Student: The binder covers a mostly helical surface, bordered by loops and a little strand, on a nuclear transport factor 2 family protein from Alphaproteobacteria.

The target sequence is: MSESKDAVLRFYEAAASGDPDALAATVHEDFRAEAPPMLPWGGVTEGRDAVIARILPQLAANLNLETLKIASIYGEGEKVFVTLTAETLRGEPVMLGEDWTLRDGKPAAVRVYWFDPRPITDALAD

The starting design, a 64-residue minibinder, is: MKKKEEQIRSTIKAIIFLLKLLKMLFRWHRNGSDINDEEFFDFVFHVLRIAIRDVRRLQKLIKQ

Modelled complex:
């Protein structure tokens, strides 16, 4: 397992632990996240603290983070791509791709792709 | 779909996690986070709004 893959895996382990301080420690201070625009947390968020404060509450309110499973992980240099599955709090399956960029062996950015955002977007219409 | 009991449990866990995030935001503010005062209050209200929504969802699940 490459050093870059291990660094990304530590992020997912921290996310599953339910410890936001542990999660914050896994990424650079200037961490950047990009999410699909139709989601409540969509668009670009700059800065680790802002990503955690803005996005993580939405993820915790919509997904059962304990169900997060990595389906595949690929990496070359400081690029890592992960496919993963999870369930909503209602038990609905979701599938995501996450495109990581590292800097100096630590995550600096992620771009998130949703295979089907409707489990989230349909729940908002309720 | 998960049965009602599992949805209740996972919603409670989500609320607990949101409260942990709120505590972390106050700690970051006290300890000199890069988040300025205006951003801090915006994030606090953001987390509170979501937590209230989740509590209301929990109430709905219990009444079903």
């Amino acid at each position: 397992m490459s050093e870059s893959k291990d660094a990304v895996l530590r992020f997912y382990e921290a996310a599953a632990s339910g410890d936001p301080d542990a999660l914050a420690a896994t990424v650079h201070e200037d961490f950047r996240a990009e999410a699909p625009p139709m989601l409540p947390w969509g668009g670009v968020t700059e800065g680790r603290d802002a990503v955690i404060a803005r996005i993580l509450p939405q993820l915790a309110a919509n997904l059962n983070l304990e169900t997060l499973k990595i389906a595949s992980i690929y990496g070359e240099g400081e690029k890592v791509f992960v496919t993963l599955t999870a369930e909503t709090l209602r038990g609905e399956p979701v599938m995501l791709g996450e495109d990581w960029t590292l800097r100096d062996g630590k995550p600096a950015a992620v771009r998130v792709y949703w295979f089907d955002p409707r489990p989230i977007t349909d729940a908002l219409a309720d | 779909m998960k049965k009602k009991e599992e949805q209740i449990r996972s919603t409670i866990k989500a609320i607990i996690f949101l409260l942990k995030l709120l505590k972390m935001l106050f700690r970051w503010h006290r300890n000199g986070s890069d988040i300025n005062d205006e951003e801090f209050f915006d994030f606090v209200f953001h987390v509170l709004r979501i937590a209230i929504r989740d509590v209301r969802r929990l109430q709905k699940l219990i009444k079903q």

How do they fit together?

Tutor: Two binder helices lie across a nonpolar patch formed by the target's P20, A53, L56 and P57. Around it, binder K2, K13 and R27 form salt bridges with target E87, E66 and D21, respectively. All structures and outcomes here are computed predictions about the interface, not measurements.

Student: What does S10→A do in the binder's first helix?

Tutor: It is predicted to boost binding, so this candidate becomes the running best. Serine and alanine both only graze target N64 and L89, so the contacts don't explain the gain. Alanine's greater preference for helices may contribute.

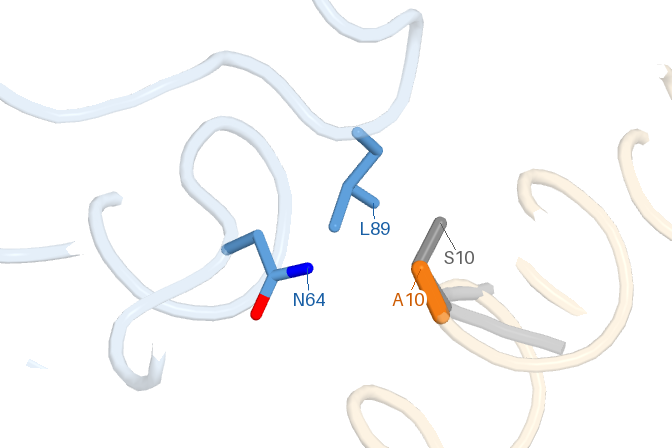
S10→A is shown near target N64 and L89, with the old side chain gray, the new one orange and target residues blue. The close-ups each come from a single predicted structure, whose polar contacts are dashed; the description keeps to bonds found in a majority of the models.

Student: Building on that, what about K20→T/R57→W, one in each helix?

Tutor: Computed binding goes down sharply, and the pair is dropped. Binder position 20 only brushes target G18 either way. R57 rests against target L89, despite the nearby positive charge of R90, whereas tryptophan lies against R90 itself. Polar contacts appear elsewhere, but binder F17 loses target P20. Neither substitution can be blamed separately.

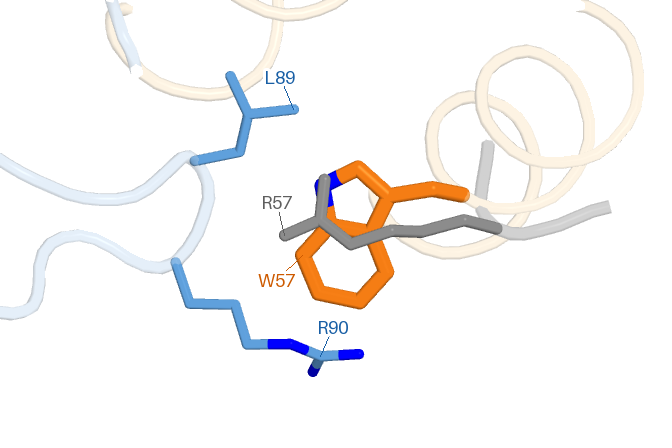
R57→W is shown with target L89 and R90.

Student: How does W28→Q fare, late in the first helix?

Tutor: It is expected to hurt, so the running best stands. Tryptophan's broad ring covers target D49 and I52, while glutamine hardly reaches D49. Losing that covered surface is the likely cost.

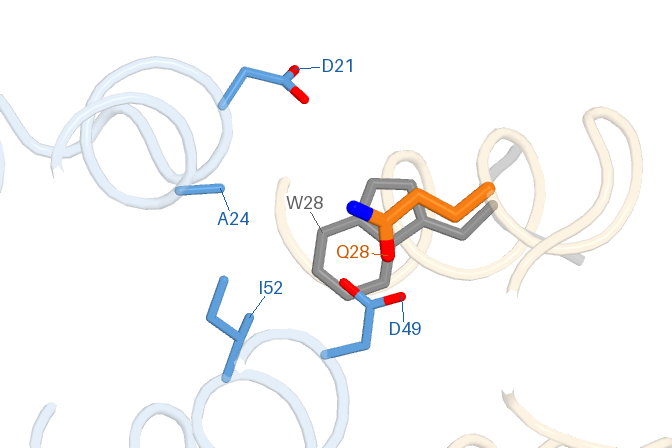
W28→Q is shown with target D21, A24, D49 and I52.

Student: And R57→K, which keeps the charge?

Tutor: That is predicted to diminish binding and isn't kept. Lysine remains near the positive target R90 but lacks arginine's contact with L89, perhaps because it is shorter. Binder L21 also loses its contact with target L56.

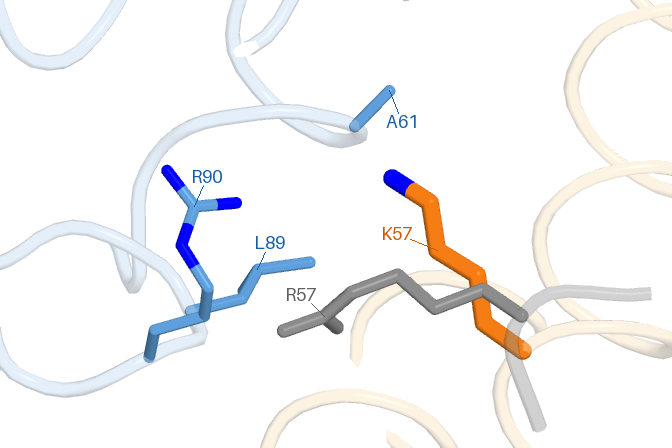
R57→K appears beside target A61, L89 and R90.

Student: What if the charge is removed, with R57→L?

Tutor: Computed binding goes down a long way, so arginine stays. Leucine escapes the like charge of target R90 but finds no lasting contact with the target. Arginine's reach seems to be worth more than any repulsion costs.

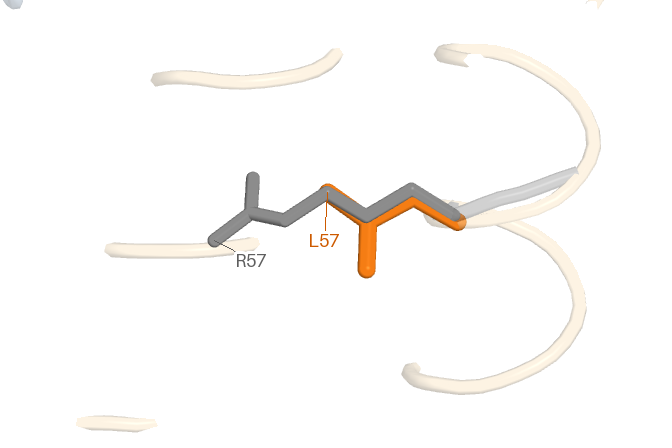
R57→L is shown with the old binder laid onto the new pose and no target residue close enough to draw.

Student: What happens with Q7→K/L21→K/D54→A?

Tutor: This candidate is expected to hurt badly and is discarded. It cannot be placed reliably on the target. In the running best, Q7 leans on target R90, D54 skims A61, and L21 nestles among P20, L56 and P57. Burying a lysine charge in that nonpolar patch is a plausible cause, though the substitutions aren't separated.

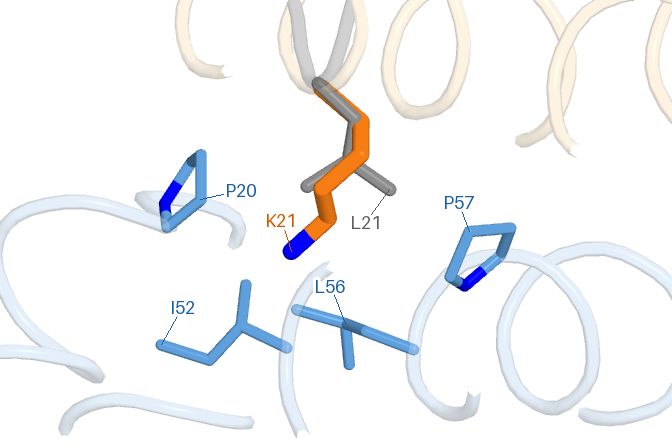
L21→K is shown with target P20, I52, L56 and P57, with the variant laid onto the earlier design's pose.

Student: And L21→I alone?

Tutor: Computed binding goes up, and I21 joins A10 in the running best. Isoleucine touches the same target residues, P20, L56 and P57, while binder F17 gains target L65 and binder D54 settles against target A61. A differently branched but equally nonpolar side chain may seat the helices better.

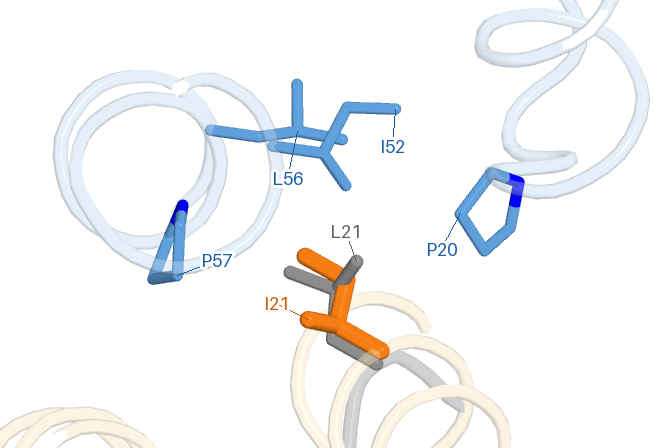
L21→I is shown among target P20, I52, L56 and P57.

Student: What comes of Q7→K/H46→T?

Tutor: The pair is predicted to diminish binding and is left behind. H46, in the second helix, hydrogen-bonds to the backbone of target R54 and lies against R54 and Q58; the shorter threonine merely grazes Q58. Position 7 loosens its contact with target R90, and binder K2 loses its backbone hydrogen bond there. New bonds to the backbones of target G18 and A61 apparently don't compensate.

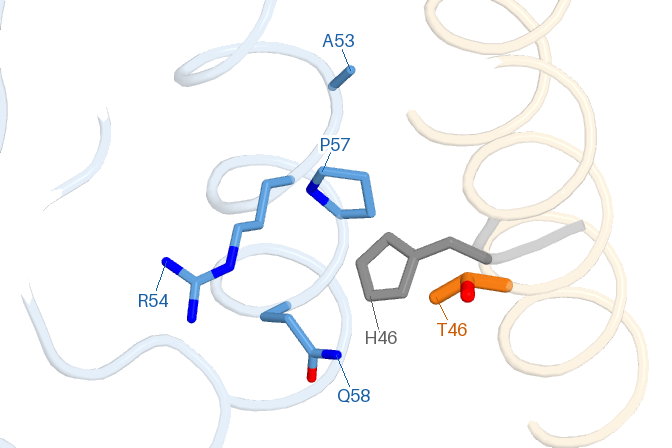
H46→T is shown with target A53, R54, P57 and Q58.

Student: How about Q7→L/A10→R/L18→F, all in the first helix?

Tutor: Together they are expected to hurt greatly, so none is kept. Locally they look productive: L7 trades target R90 for L89, R10 forms a salt bridge with target E87 and a hydrogen bond to L89's backbone, and F18 extends from target P57 to A60 and A61. However, binder K2 loses its hold on E87 and R90. R10 may displace it, so the new contacts could come at the expense of better ones.

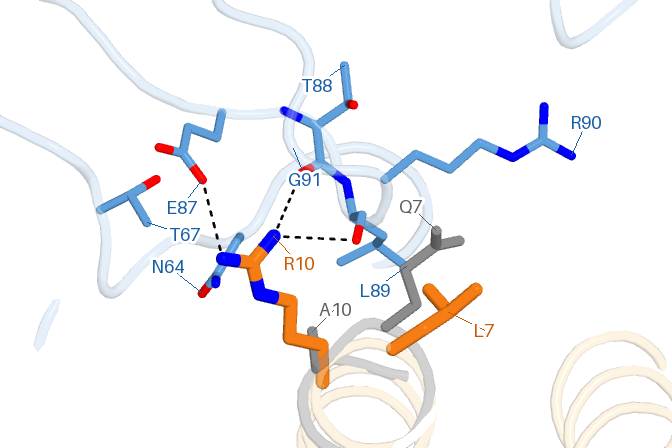
Q7→L/A10→R is shown with target residues including N64, E87, L89 and R90.

Student: What does L25→Y do?

Tutor: Computed binding goes down steeply, and leucine stays. Both side chains reach from the first helix to target A53, and tyrosine adds a hydrogen bond to its backbone. But binder F43 and H46 both stop resting against target R54, which suggests the bulky ring pushes the second helix out of position.

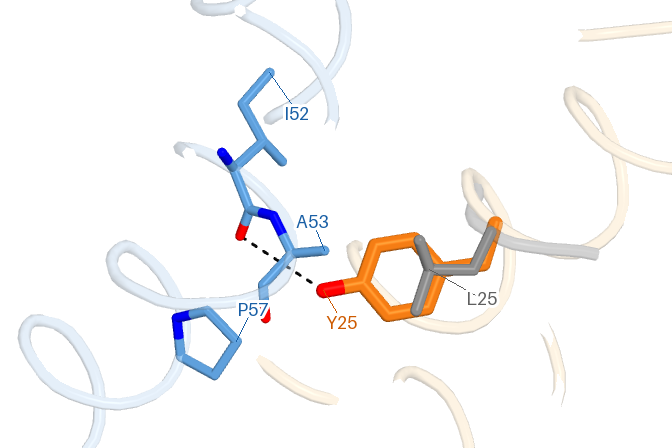
L25→Y appears beside target I52, A53 and P57.

Student: And F43→I, in the second helix?

Tutor: It is predicted to diminish binding, leaving the running best unchanged. Phenylalanine spans target A50, A53 and R54, while isoleucine misses A50. Binder E39 gains a salt bridge with R54, but the distant binder K2 loses target E87 and R90. The ring may help set the angle of the whole binder.

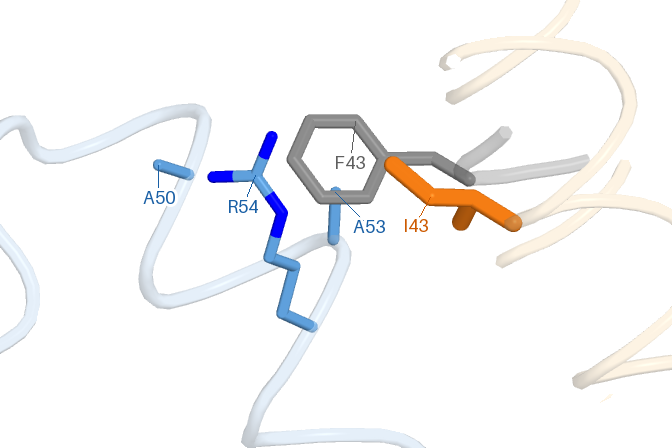
F43→I is shown with target A50, A53 and R54.

Student: What about W28→Q/F43→Y?

Tutor: This pair is expected to help, and both enter the running best. Tyrosine keeps the ring's contacts with target A50, A53 and R54, glutamine again gives up I52 and most contact with D49, and binder K20 gains a hydrogen bond to target G18's backbone. Since W28→Q alone is unfavorable in an earlier design, tyrosine may be responsible, but it is never tried alone and its contacts don't explain the gain.

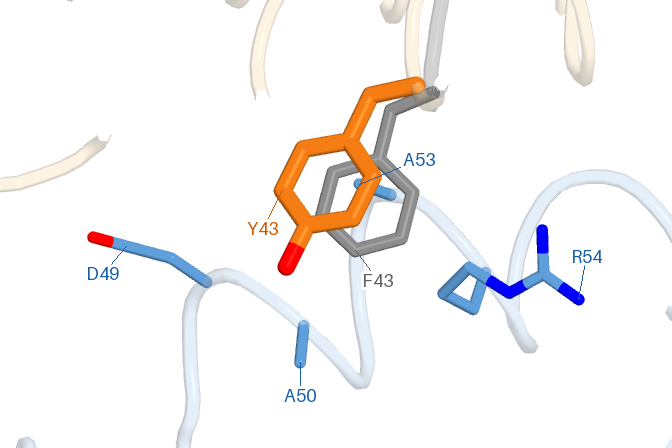
F43→Y is shown with target D49, A50, A53 and R54.

Student: Where does K2→E/Q28→H/H46→Q lead?

Tutor: Computed binding goes down, so the candidate is set aside. H28 gains a hydrogen bond to target D49, and Q46 bonds to the backbones of target A53 and R54 but lacks histidine's snug fit against R54 and Q58. In the binder's opening loop, E2 loses all of lysine's contacts with target E87, R90 and G91. Repulsion from E87 could be part of the cost.

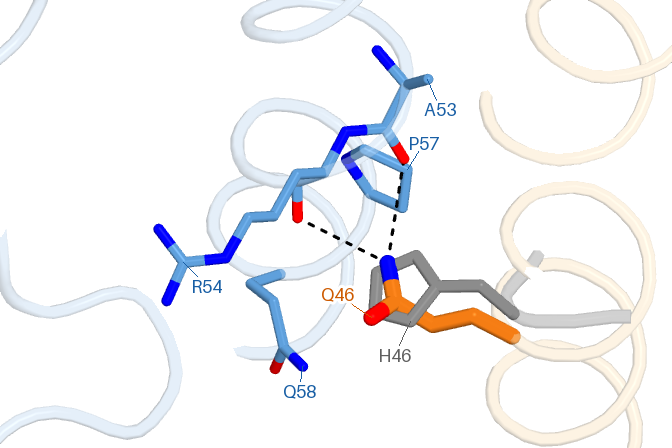
H46→Q appears with target A53, R54, P57 and Q58.

Student: And K2→E/A14→T/R57→Y?

Tutor: That combination is predicted to diminish binding severely and is dropped too. E2 again lets go of the target. Position 14, in the first helix, exchanges target L89 for A60, including a hydrogen bond to its backbone. Y57 loses the bond that arginine makes to target A61's backbone in the running best, and only skims L89 and R90. Binder Y43 and V47 also lose target R54 and P57, respectively, so the damage may have several sources.

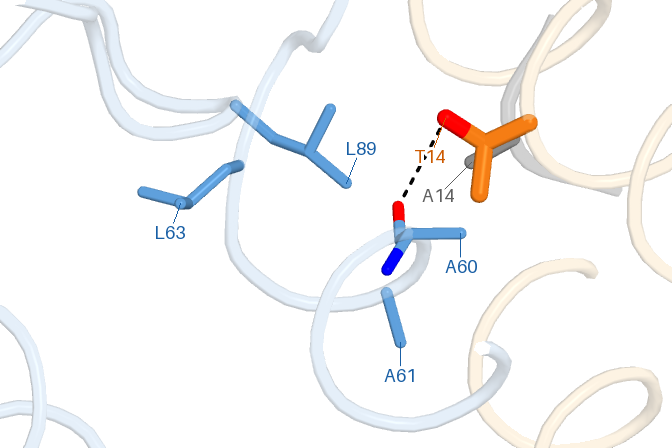
A14→T is shown with target A60, A61, L63 and L89.

Student: What is the result of A14→I/I21→T/L25→D?

Tutor: It is expected to hurt a great deal, and the running best holds. No dependable bound arrangement emerges. Beforehand, A14 meets target L89, I21 sits on P20, L56 and P57, and L25 lies near A53. Crowding at position 14 or added polarity over the nonpolar patch could each be responsible.

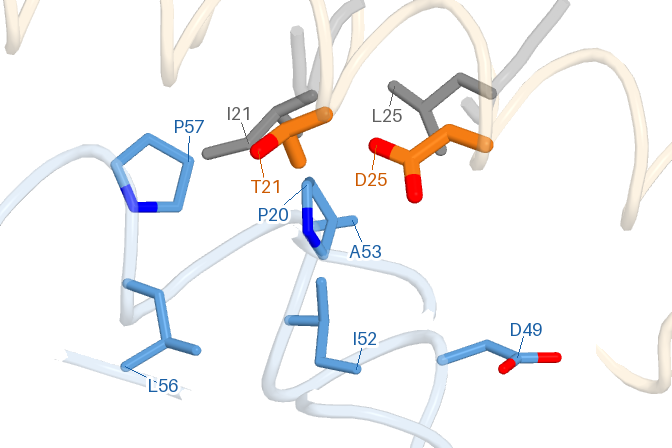
I21→T/L25→D is shown with target residues including P20, A53, L56 and P57.

Student: How does F17→Y/D34→Q/I50→L do?

Tutor: It is predicted to boost binding, and all three are carried forward. Y17 keeps most of the ring's contacts and adds a hydrogen bond to target A15's backbone. In the loop between the helices, Q34 removes a negative charge near target E29 and hydrogen-bonds with E29 and D49. L50 adds target A61 to P57 and Q58. Binder S33 and R53 also gain hydrogen bonds, to target D49 and A61. Each substitution looks chemically sensible, but the credit belongs to the set.

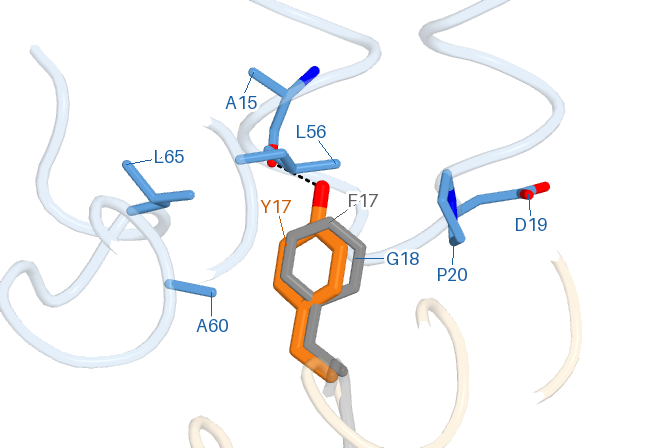
F17→Y is shown with target residues including A15, G18, P20, L56, A60 and L65.

Student: What about A14→F/I21→L/Y43→H?

Tutor: Computed binding goes down drastically, and none is adopted. The binder's placement becomes too uncertain to read contacts from. In the running best, these positions touch target L89, the patch around L56, and A53 and R54, respectively. Leucine at 21 is tolerated in earlier designs, so suspicion falls on the large ring at 14 or the smaller, more polar ring at 43.

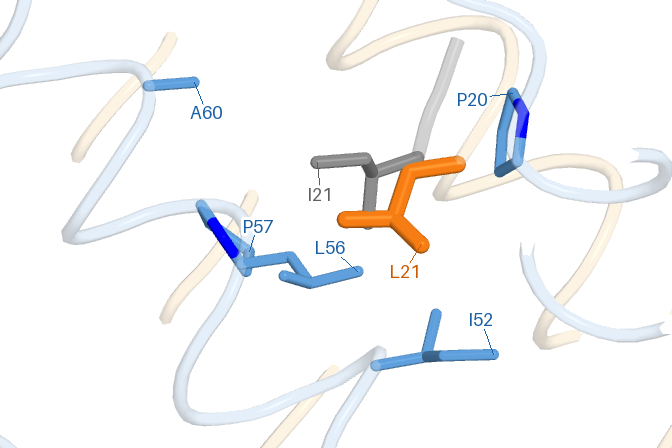
I21→L is shown with target P20, I52, L56, P57 and A60.

Student: And Q28→N?

Tutor: Computed binding is essentially unchanged, so glutamine stays. Both amides only brush target D49, which may be why shortening the side chain matters little. Binder Y17 gains contact with target D19 and loses its hydrogen bond to A15.

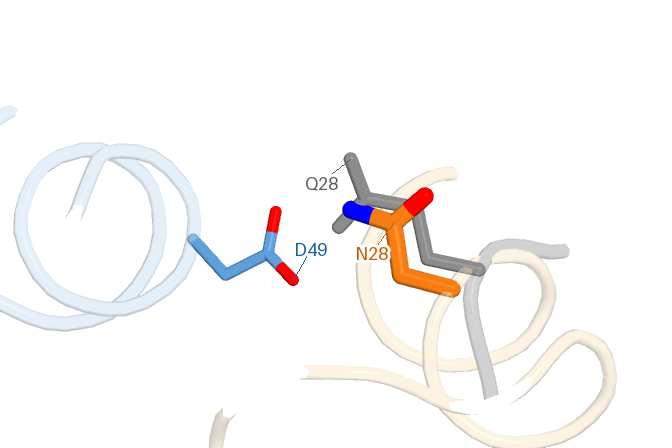
Q28→N appears beside target D49.

Student: Which design comes out best overall?

Tutor: The one carrying S10→A/F17→Y/L21→I/W28→Q/D34→Q/F43→Y/I50→L. Its predicted binding is far better than the starting design's, and its interface is modelled with confidence.

Its sequence is: MKKKEEQIRATIKAIIYLLKILKMLFRQHRNGSQINDEEFFDYVFHVLRLAIRDVRRLQKLIKQ

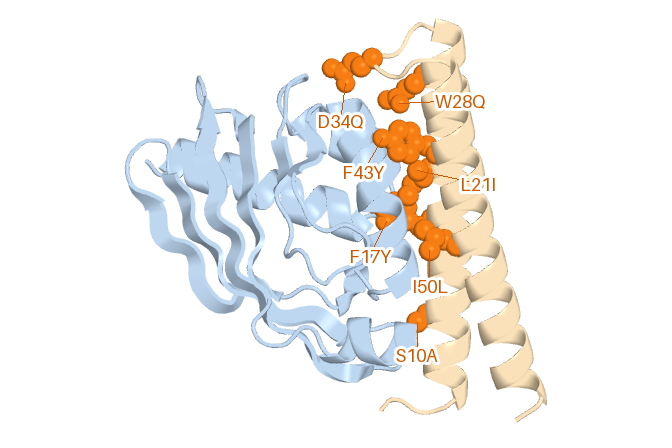
The whole final complex is shown with the target pale blue, the binder pale orange and the side chains that differ from the start as orange spheres.

Student: So what does this target want from a binder?

Tutor: The predictions favor a nonpolar center over target P20, A53, L56 and P57, with isoleucine at binder position 21, leucine at 25 and aromatic rings at 17 and 43. Tyrosine at those two ring positions, leucine at 50 and a neutral hydrogen-bonding glutamine at 34 are all favored, though only as parts of combinations.

At the rim, they favor lysine at 2 for target E87 and R90, glutamine at 7, histidine at 46, arginine at 57, and small alanines at 10 and 14 beside target L89. The salt bridges from binder K13 and R27 persist but are never varied, and position 28 accepts either amide in the final setting.

They disfavor charged or polar side chains at 21 and 25, extra bulk at 14 or 25, and replacing R57, although much of that evidence also comes from grouped substitutions. Above all, they warn against adding a hydrogen bond or salt bridge at the price of established contacts elsewhere.